Interviewer: What is the target, and where does the binder sit?

Designer: It is an SgcJ/EcaC family oxidoreductase from Myxococcia, possibly just one domain of it. The site is a largely hydrophobic face of beta strands, bordered by loops and charged side chains.

Interviewer: The target sequence is: MTNEAKDLKAIERLREADVAASKAYDAEGLAALFTDDAVALGPGQPPVRGIAAIRAGLRRMVASLDIEVLDYKETFEETLLFGDTAVEWGRIEGTERPRGGVEVSTSRVHVMRVLRRLPDGSWRIHRTIYAPAAAQEDR

The starting design, a 65-residue minibinder, is: MTKEELKDYLKTFYGGLGKPVSDELVEVFTDLFFRLYDIPEDEDADPDDIEKLMDLIEPEVDREN

Predicted complex (target, then binder):
Amino acid sequence: MTNEAKDLKAIERLREADVAASKAYDAEGLAALFTDDAVALGPGQPPVRGIAAIRAGLRRMVASLDIEVLDYKETFEETLLFGDTAVEWGRIEGTERPRGGVEVSTSRVHVMRVLRRLPDGSWRIHRTIYAPAAAQEDR
Amino acid sequence: MTKEELKDYLKTFYGGLGKPVSDELVEVFTDLFFRLYDIPEDEDADPDDIEKLMDLIEPEVDREN
Repeated sequence: MTNEAKDLKAIERLREADVAASKAYDAEGLAALFTDDAVALGPGQPPVRGIAAIRAGLRRMVASLDIEVLDYKETFEETLLFGDTAVEWGRIEGTERPRGGVEVSTSRVHVMRVLRRLPDGSWRIHRTIYAPAAAQEDR
Repeated sequence: MTKEELKDYLKTFYGGLGKPVSDELVEVFTDLFFRLYDIPEDEDADPDDIEKLMDLIEPEVDREN
């Protein structure tokens, strides 16, 4: 197996961990996906810099949501590998309903990420930027 | 700035700082950035979004310098 093939497999494991933690609304699992000095860039929000701020934001998000996640899917259109760095873009689509409710809604955002390989061969999100999908005017 | 203008800007900006950026890095980050926001190649990117692109690319420029 080539070094590139090993890296792509490890990136797939990162994506699988991301999907699993997202479906479970597991703030600690989500935080574990990032490097210590990561930056997250959301639409209309100031940058969230460093793992402490990212973890705090994820904990607040999870604590404030009163929804049931029915489906969560990431689709990456392109992933380009440069040694210990990868750059990718795609979309994230989710299906949810209010807890105790029946009305199902869907959501879609575009994402671009810079991924970094750690010394142990695992991969983490070093930079992530979320962009609104064309059908969403304001959040 | 359009896509090609932004590529030229990044090369000039970082070159002027003594941090030359490779054509490959500029091409990849700018192309994916325009796809991320679904911006046609001949239309201008939002200046606030360009600032976010610079947050994305800067560590990679620094690693090469």

Designer: Its second and third helices lie against those strands. All structures and binding effects here are computed predictions, not measurements.

Interviewer: Binder Phe33 only grazes target Met112. Is F33E predicted to leave binding intact?

Designer: No, it impairs it severely, and no reliable bound structure emerges. So slight a contact hardly explains that. Phe33 may support the binder's own core, where a charge would be costly.

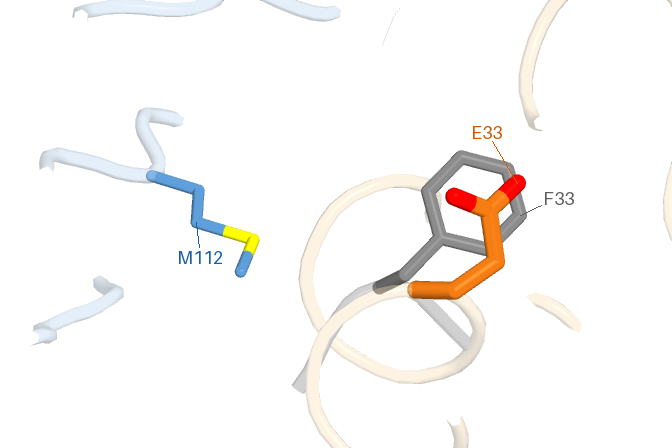
F33E overlaid on the earlier design's pose near Met112, with the old side chain gray, the new one orange and target residues blue. The close-ups each come from a single predicted structure, whose polar contacts are dashed; the description keeps to bonds found in a majority of the models.

Interviewer: Binder Glu24 rests on target Phe82, while binder Arg63 forms a salt bridge with target Asp84, close to target Arg116. Do E24R and R63M together reduce predicted binding?

Designer: Yes, sharply, leaving the complex uncertain. Methionine cannot make that salt bridge, but this mutant alone can't assign the blame.

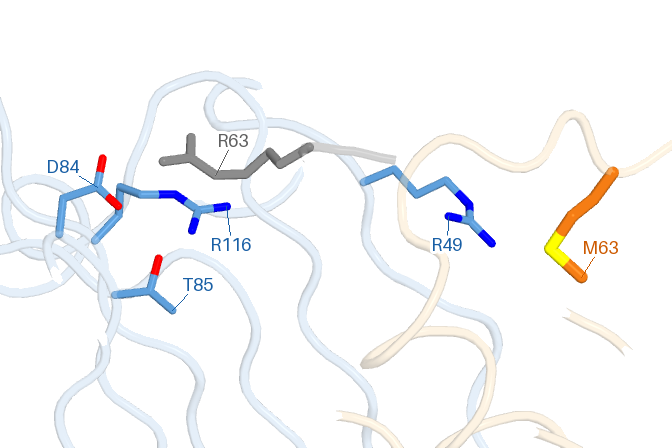
R63M overlaid on the earlier pose, with target Asp84, Thr85 and Arg116.

Interviewer: Binder Arg35 pairs with target Glu78 and lies against Trp89, and binder Lys52 touches target Ile129. Is the R35Q, K52D mutant predicted to bind worse than the running best?

Designer: Yes, it is worse. Gln35 keeps Trp89 but loses Glu78, and Asp52 still touches Ile129. The missing salt bridge is a plausible cause, though the charge reversal at 52 could also contribute.

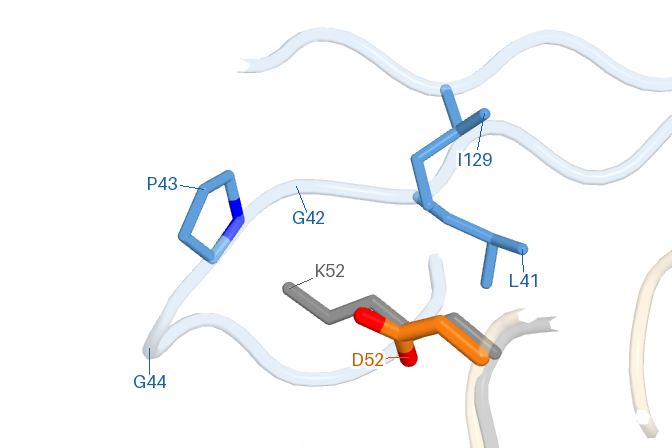
K52D with target Leu41, Gly42, Pro43 and Ile129.

Interviewer: How does E24R alone, at the contact with target Phe82, fare in the predictions?

Designer: It fares better and becomes the running best. Arg24 touches the same ring, so the contacts don't explain the gain. The result does point to R63M as the problem in the earlier pair.

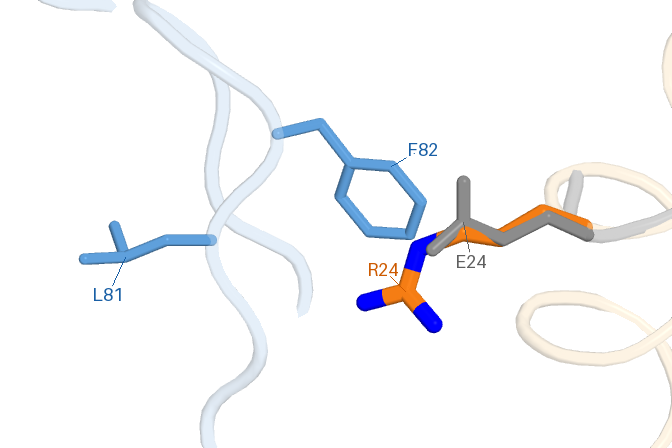
E24R beside target Leu81 and Phe82.

Interviewer: Binder Leu36 nestles among target His110, Val111, Met112, Ile129 and Ala131. Binder Arg63 now hydrogen-bonds to target Thr85 besides pairing with Asp84. Should we expect L36M with R63S to improve binding?

Designer: No, expect a steep decline. Met36 keeps leucine's neighbors and adds target Trp89, while Ser63 makes no lasting contact. Losing the arginine's polar bonds is the likelier cause, though neither mutation is isolated.

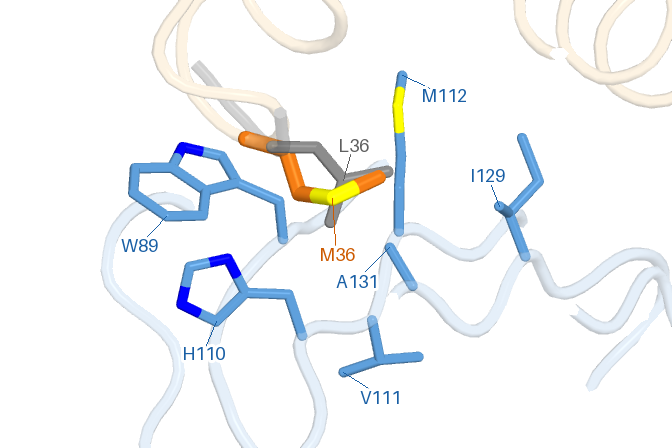
L36M among target Trp89, His110, Met112 and Ile129.

Interviewer: Binder Leu56 touches target Met112, Val114, Arg127 and Ile129. Suppose we introduce L56F, along with L36P in the neighboring pocket. What happens to predicted binding?

Designer: It drops heavily, and the binder's placement becomes unreliable. Proline may disrupt the second helix, and phenylalanine may be too bulky at 56. Either could be enough.

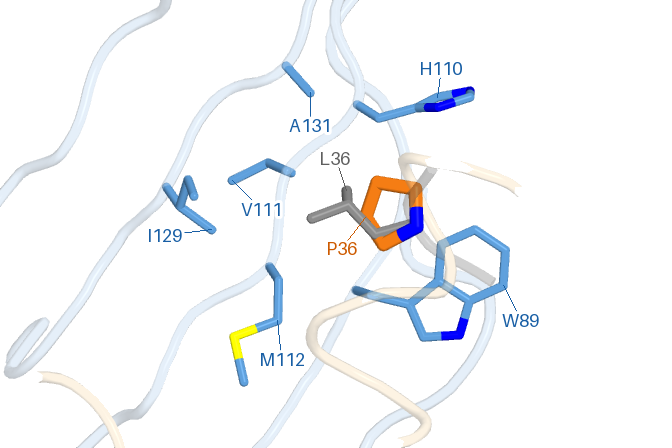
L36P with target His110, Val111, Met112 and Ile129.

Interviewer: Does L56M, replacing that same leucine on its own, leave predicted binding intact?

Designer: Yes, and it improves it, so it joins E24R in the running best. Met56 gives up target Val114, keeps the other three neighbors and reaches Leu41, Arg113 and Thr128. Its flexible, nonpolar chain may settle more easily across the strands, though the extra contacts needn't be the cause.

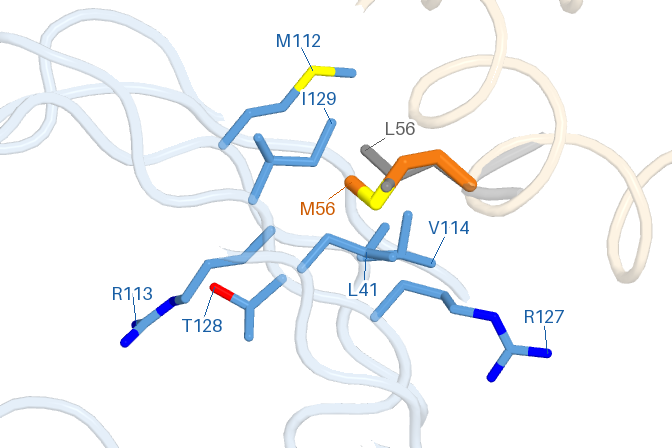
L56M with target Leu41, Met112, Arg113, Arg127 and Ile129.

Interviewer: Binder Arg24 lies on target Phe82. Does R24K reduce predicted binding?

Designer: No, binding holds, and the running best keeps arginine. Lys24 touches the same ring. Either long, positive side chain seems to suit this spot, perhaps because cations interact favorably with aromatic rings.

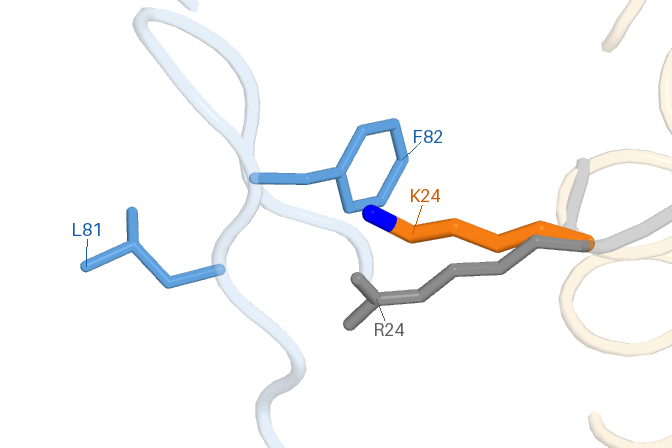
R24K next to target Leu81 and Phe82.

Interviewer: Binder Arg35 contacts target Glu78 and Trp89, whereas Asp44, in a binder loop, has no regular partner on the target. Is the R35M, D44V mutant predicted to be worse than the running best?

Designer: Yes, much worse, with no dependable bound structure. Methionine, like glutamine, lacks the charge to pair with Glu78. But valine might also disturb the loop, so the cause remains open.

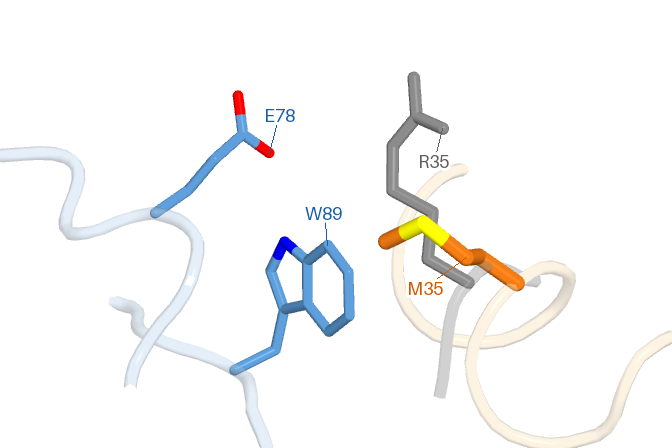
R35M with target Glu78 and Trp89.

Interviewer: Binder Arg63 bonds to target Asp84 and Thr85, yet sits near the like-charged Arg116. How does R63E fare in the predictions?

Designer: It fares far worse, and the complex can't be modelled with confidence. Glutamate might seem a match for Arg116, but it would repel Asp84. Together with the methionine and serine mutants, this suggests the arginine's bonds outweigh its awkward neighbor.

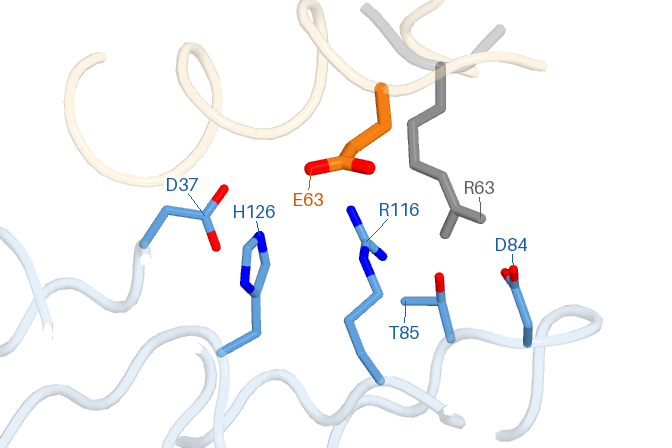
R63E with target Asp84, Thr85 and Arg116.

Interviewer: Binder Leu36 fills its pocket and makes a backbone hydrogen bond to target His110. If we introduce L36Y, should we expect stronger binding?

Designer: No, expect a decline. Tyr36 adds target Trp89 and hydrogen-bonds to His110 and Gln136, but loses Ala131. Binder Leu32 also slips off target Glu88 and Met112. The larger ring probably unsettles the packing around it, despite its new contacts.

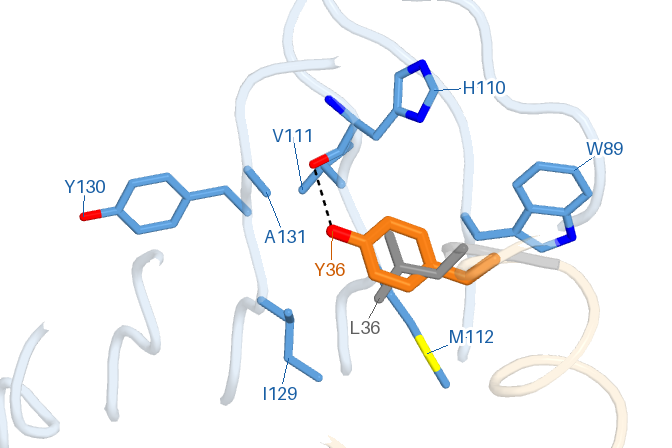
L36Y among target Trp89, His110, Met112 and Ala131.

Interviewer: Binder Leu32 covers target Leu80, Val87, Glu88, Trp89 and Met112, and binder Phe33 just brushes Met112. What happens to predicted binding with L32R and F33N?

Designer: It falls drastically, and no trustworthy complex forms in the model. Arginine would put a charge on a mostly nonpolar patch. However, a polar replacement at 33 is already damaging alone, so Arg32 can't be singled out.

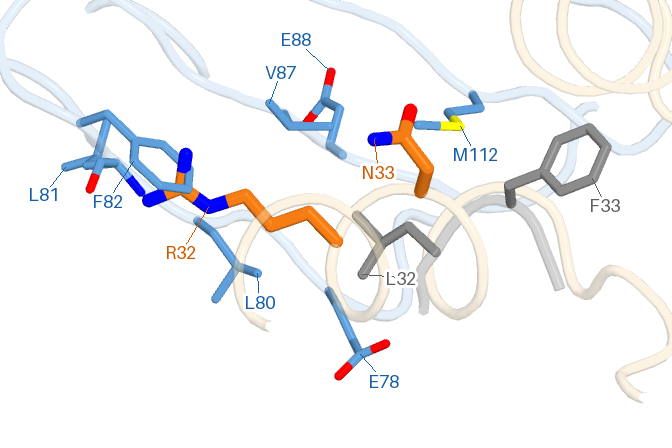
L32R and F33N overlaid on the earlier pose, with target Leu80, Val87, Glu88 and Met112.

Interviewer: Binder Phe29 sits against target Val87 and Val114. Does F29M leave predicted binding intact?

Designer: No, it impairs it badly. Met29 keeps both valines and even adds Met112, though binder Arg63 loses its bond to target Thr85 and binder Lys52 leaves target Leu41. Those shifts hardly explain so large a drop. A rigid, nonpolar ring may brace the helices in a way methionine cannot.

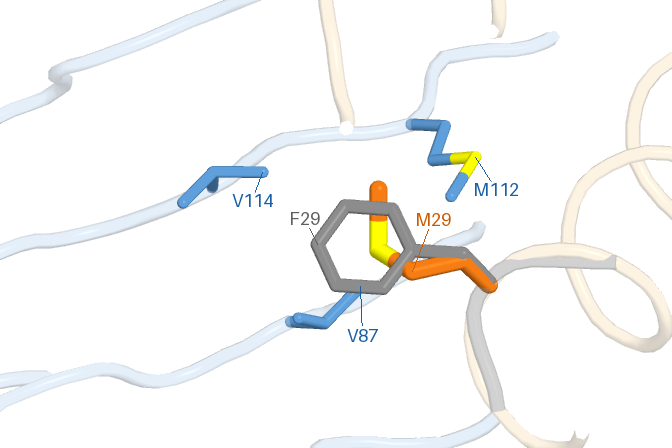
F29M with target Val87, Met112 and Val114.

Interviewer: Binder Asp55 pairs with target Arg49, touches Leu41 and makes a backbone hydrogen bond to Arg127. Binder Arg35 still meets target Glu78 and Trp89. Do R35K and D55E reduce predicted binding?

Designer: No, they increase it, and both enter the running best. Each keeps its charge and its partners, while binder Asp31 now lies near the like-charged target Glu78. The contacts don't account for the gain. The new side chains may give better salt-bridge geometry, but neither can take the credit alone.

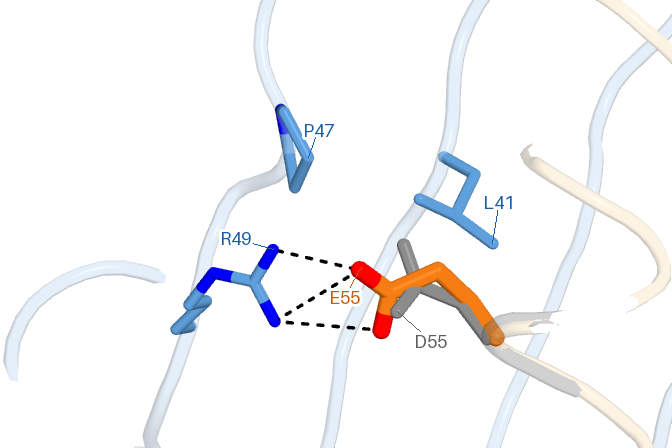
D55E with target Leu41, Pro47 and Arg49.

Interviewer: Binder Val28 touches target Phe82 and Val87, and binder Phe29 now covers Val87, Met112 and Val114. Is the V28T, F29H mutant worse than the running best in the predictions?

Designer: Yes, considerably worse. Thr28 loses Val87 and His29 loses Val114. Both bring polar atoms onto a greasy surface, which probably costs them, though their separate shares are unknown.

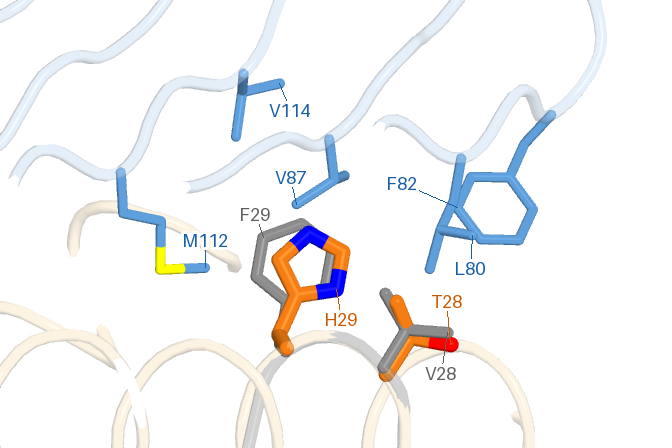
V28T and F29H with target Phe82, Val87, Met112 and Val114.

Interviewer: Binder Ile57, in the third helix, makes no sustained contact with the target. How does I57L fare?

Designer: Its predicted binding is about equal, so isoleucine stays. Leu57 is likewise off the interface, where a similar hydrophobic side chain presumably changes little.

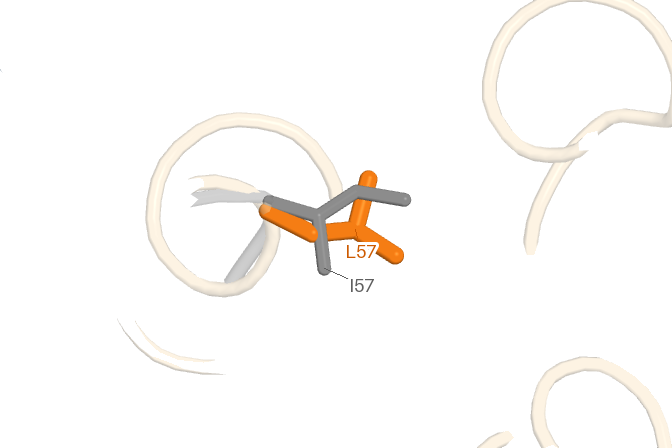
I57L, with no target residue close enough to draw.

Interviewer: Binder Thr12, in the first helix, has no stable target contact, while binder Met56 spreads from target Leu41 to Ile129. Should we expect T12K with M56I to improve binding?

Designer: No, expect no meaningful change, and neither is kept. Lys12 stays off the interface. Ile56 touches target Met112, Val114, Arg127 and Ile129, just as leucine does. Unless Lys12 is compensating, methionine's wider reach is dispensable, and the contacts alone don't explain its advantage over leucine.

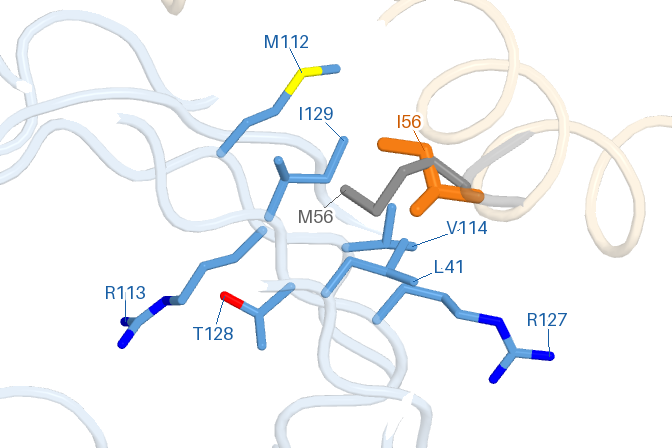
M56I with target Met112, Val114, Arg127 and Ile129.

Interviewer: Binder Ile39 is in a loop and has no persistent target contact. What happens to predicted binding with I39L?

Designer: It stays put, as does the running best. Leu39 gains no partner either, which fits a conservative swap outside the interface.

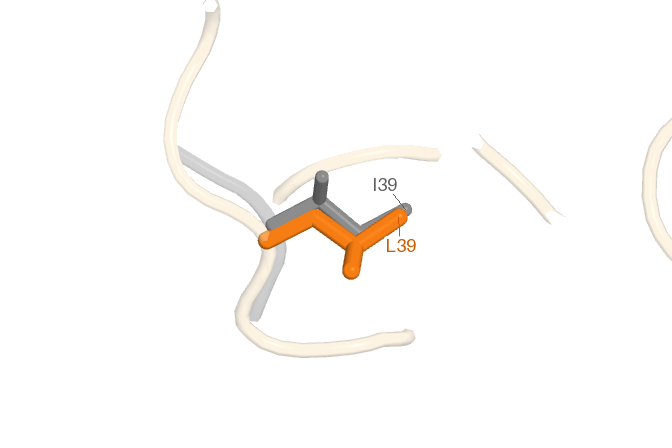
I39L, with no target residue near enough to show.

Interviewer: Which design comes out best overall?

Designer: The one carrying E24R, R35K, D55E and L56M. It is predicted to bind far better than the starting design, with a confidently modelled interface.

Its sequence is: MTKEELKDYLKTFYGGLGKPVSDRLVEVFTDLFFKLYDIPEDEDADPDDIEKLMEMIEPEVDREN

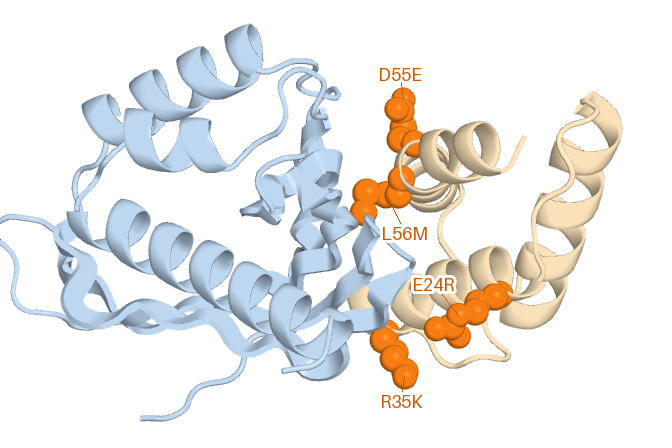
The final complex, with the target pale blue, the binder pale orange and the side chains that differ from the start as orange spheres.

Interviewer: So what does this target want from a binder?

Designer: The predictions favor a hydrophobic center with charged partners around it. In the center, binder Val28, Phe29, Leu32 and Leu36 cover the strands around target Val87 and Met112. Methionine at 56, or perhaps isoleucine, continues that cover toward target Ile129. Phe33 is worth keeping despite its marginal contact.

At the rim, they favor arginine or lysine at binder position 24 by target Phe82, a positive residue at 35 for Glu78, and an acid at 55 for Arg49, with Lys35 and Glu55 the best pairing tried. Binder Arg63 should stay for target Asp84 and Thr85. Binder Glu60 pairs with target Arg116, though no mutant tests it.

They argue against polar residues in the center, methionine in place of Phe29, tyrosine or probably proline at 36, and removing the positive charge at 63 or, less certainly, at 35. Additional contacts are no guarantee of better predicted binding if the surrounding fit suffers.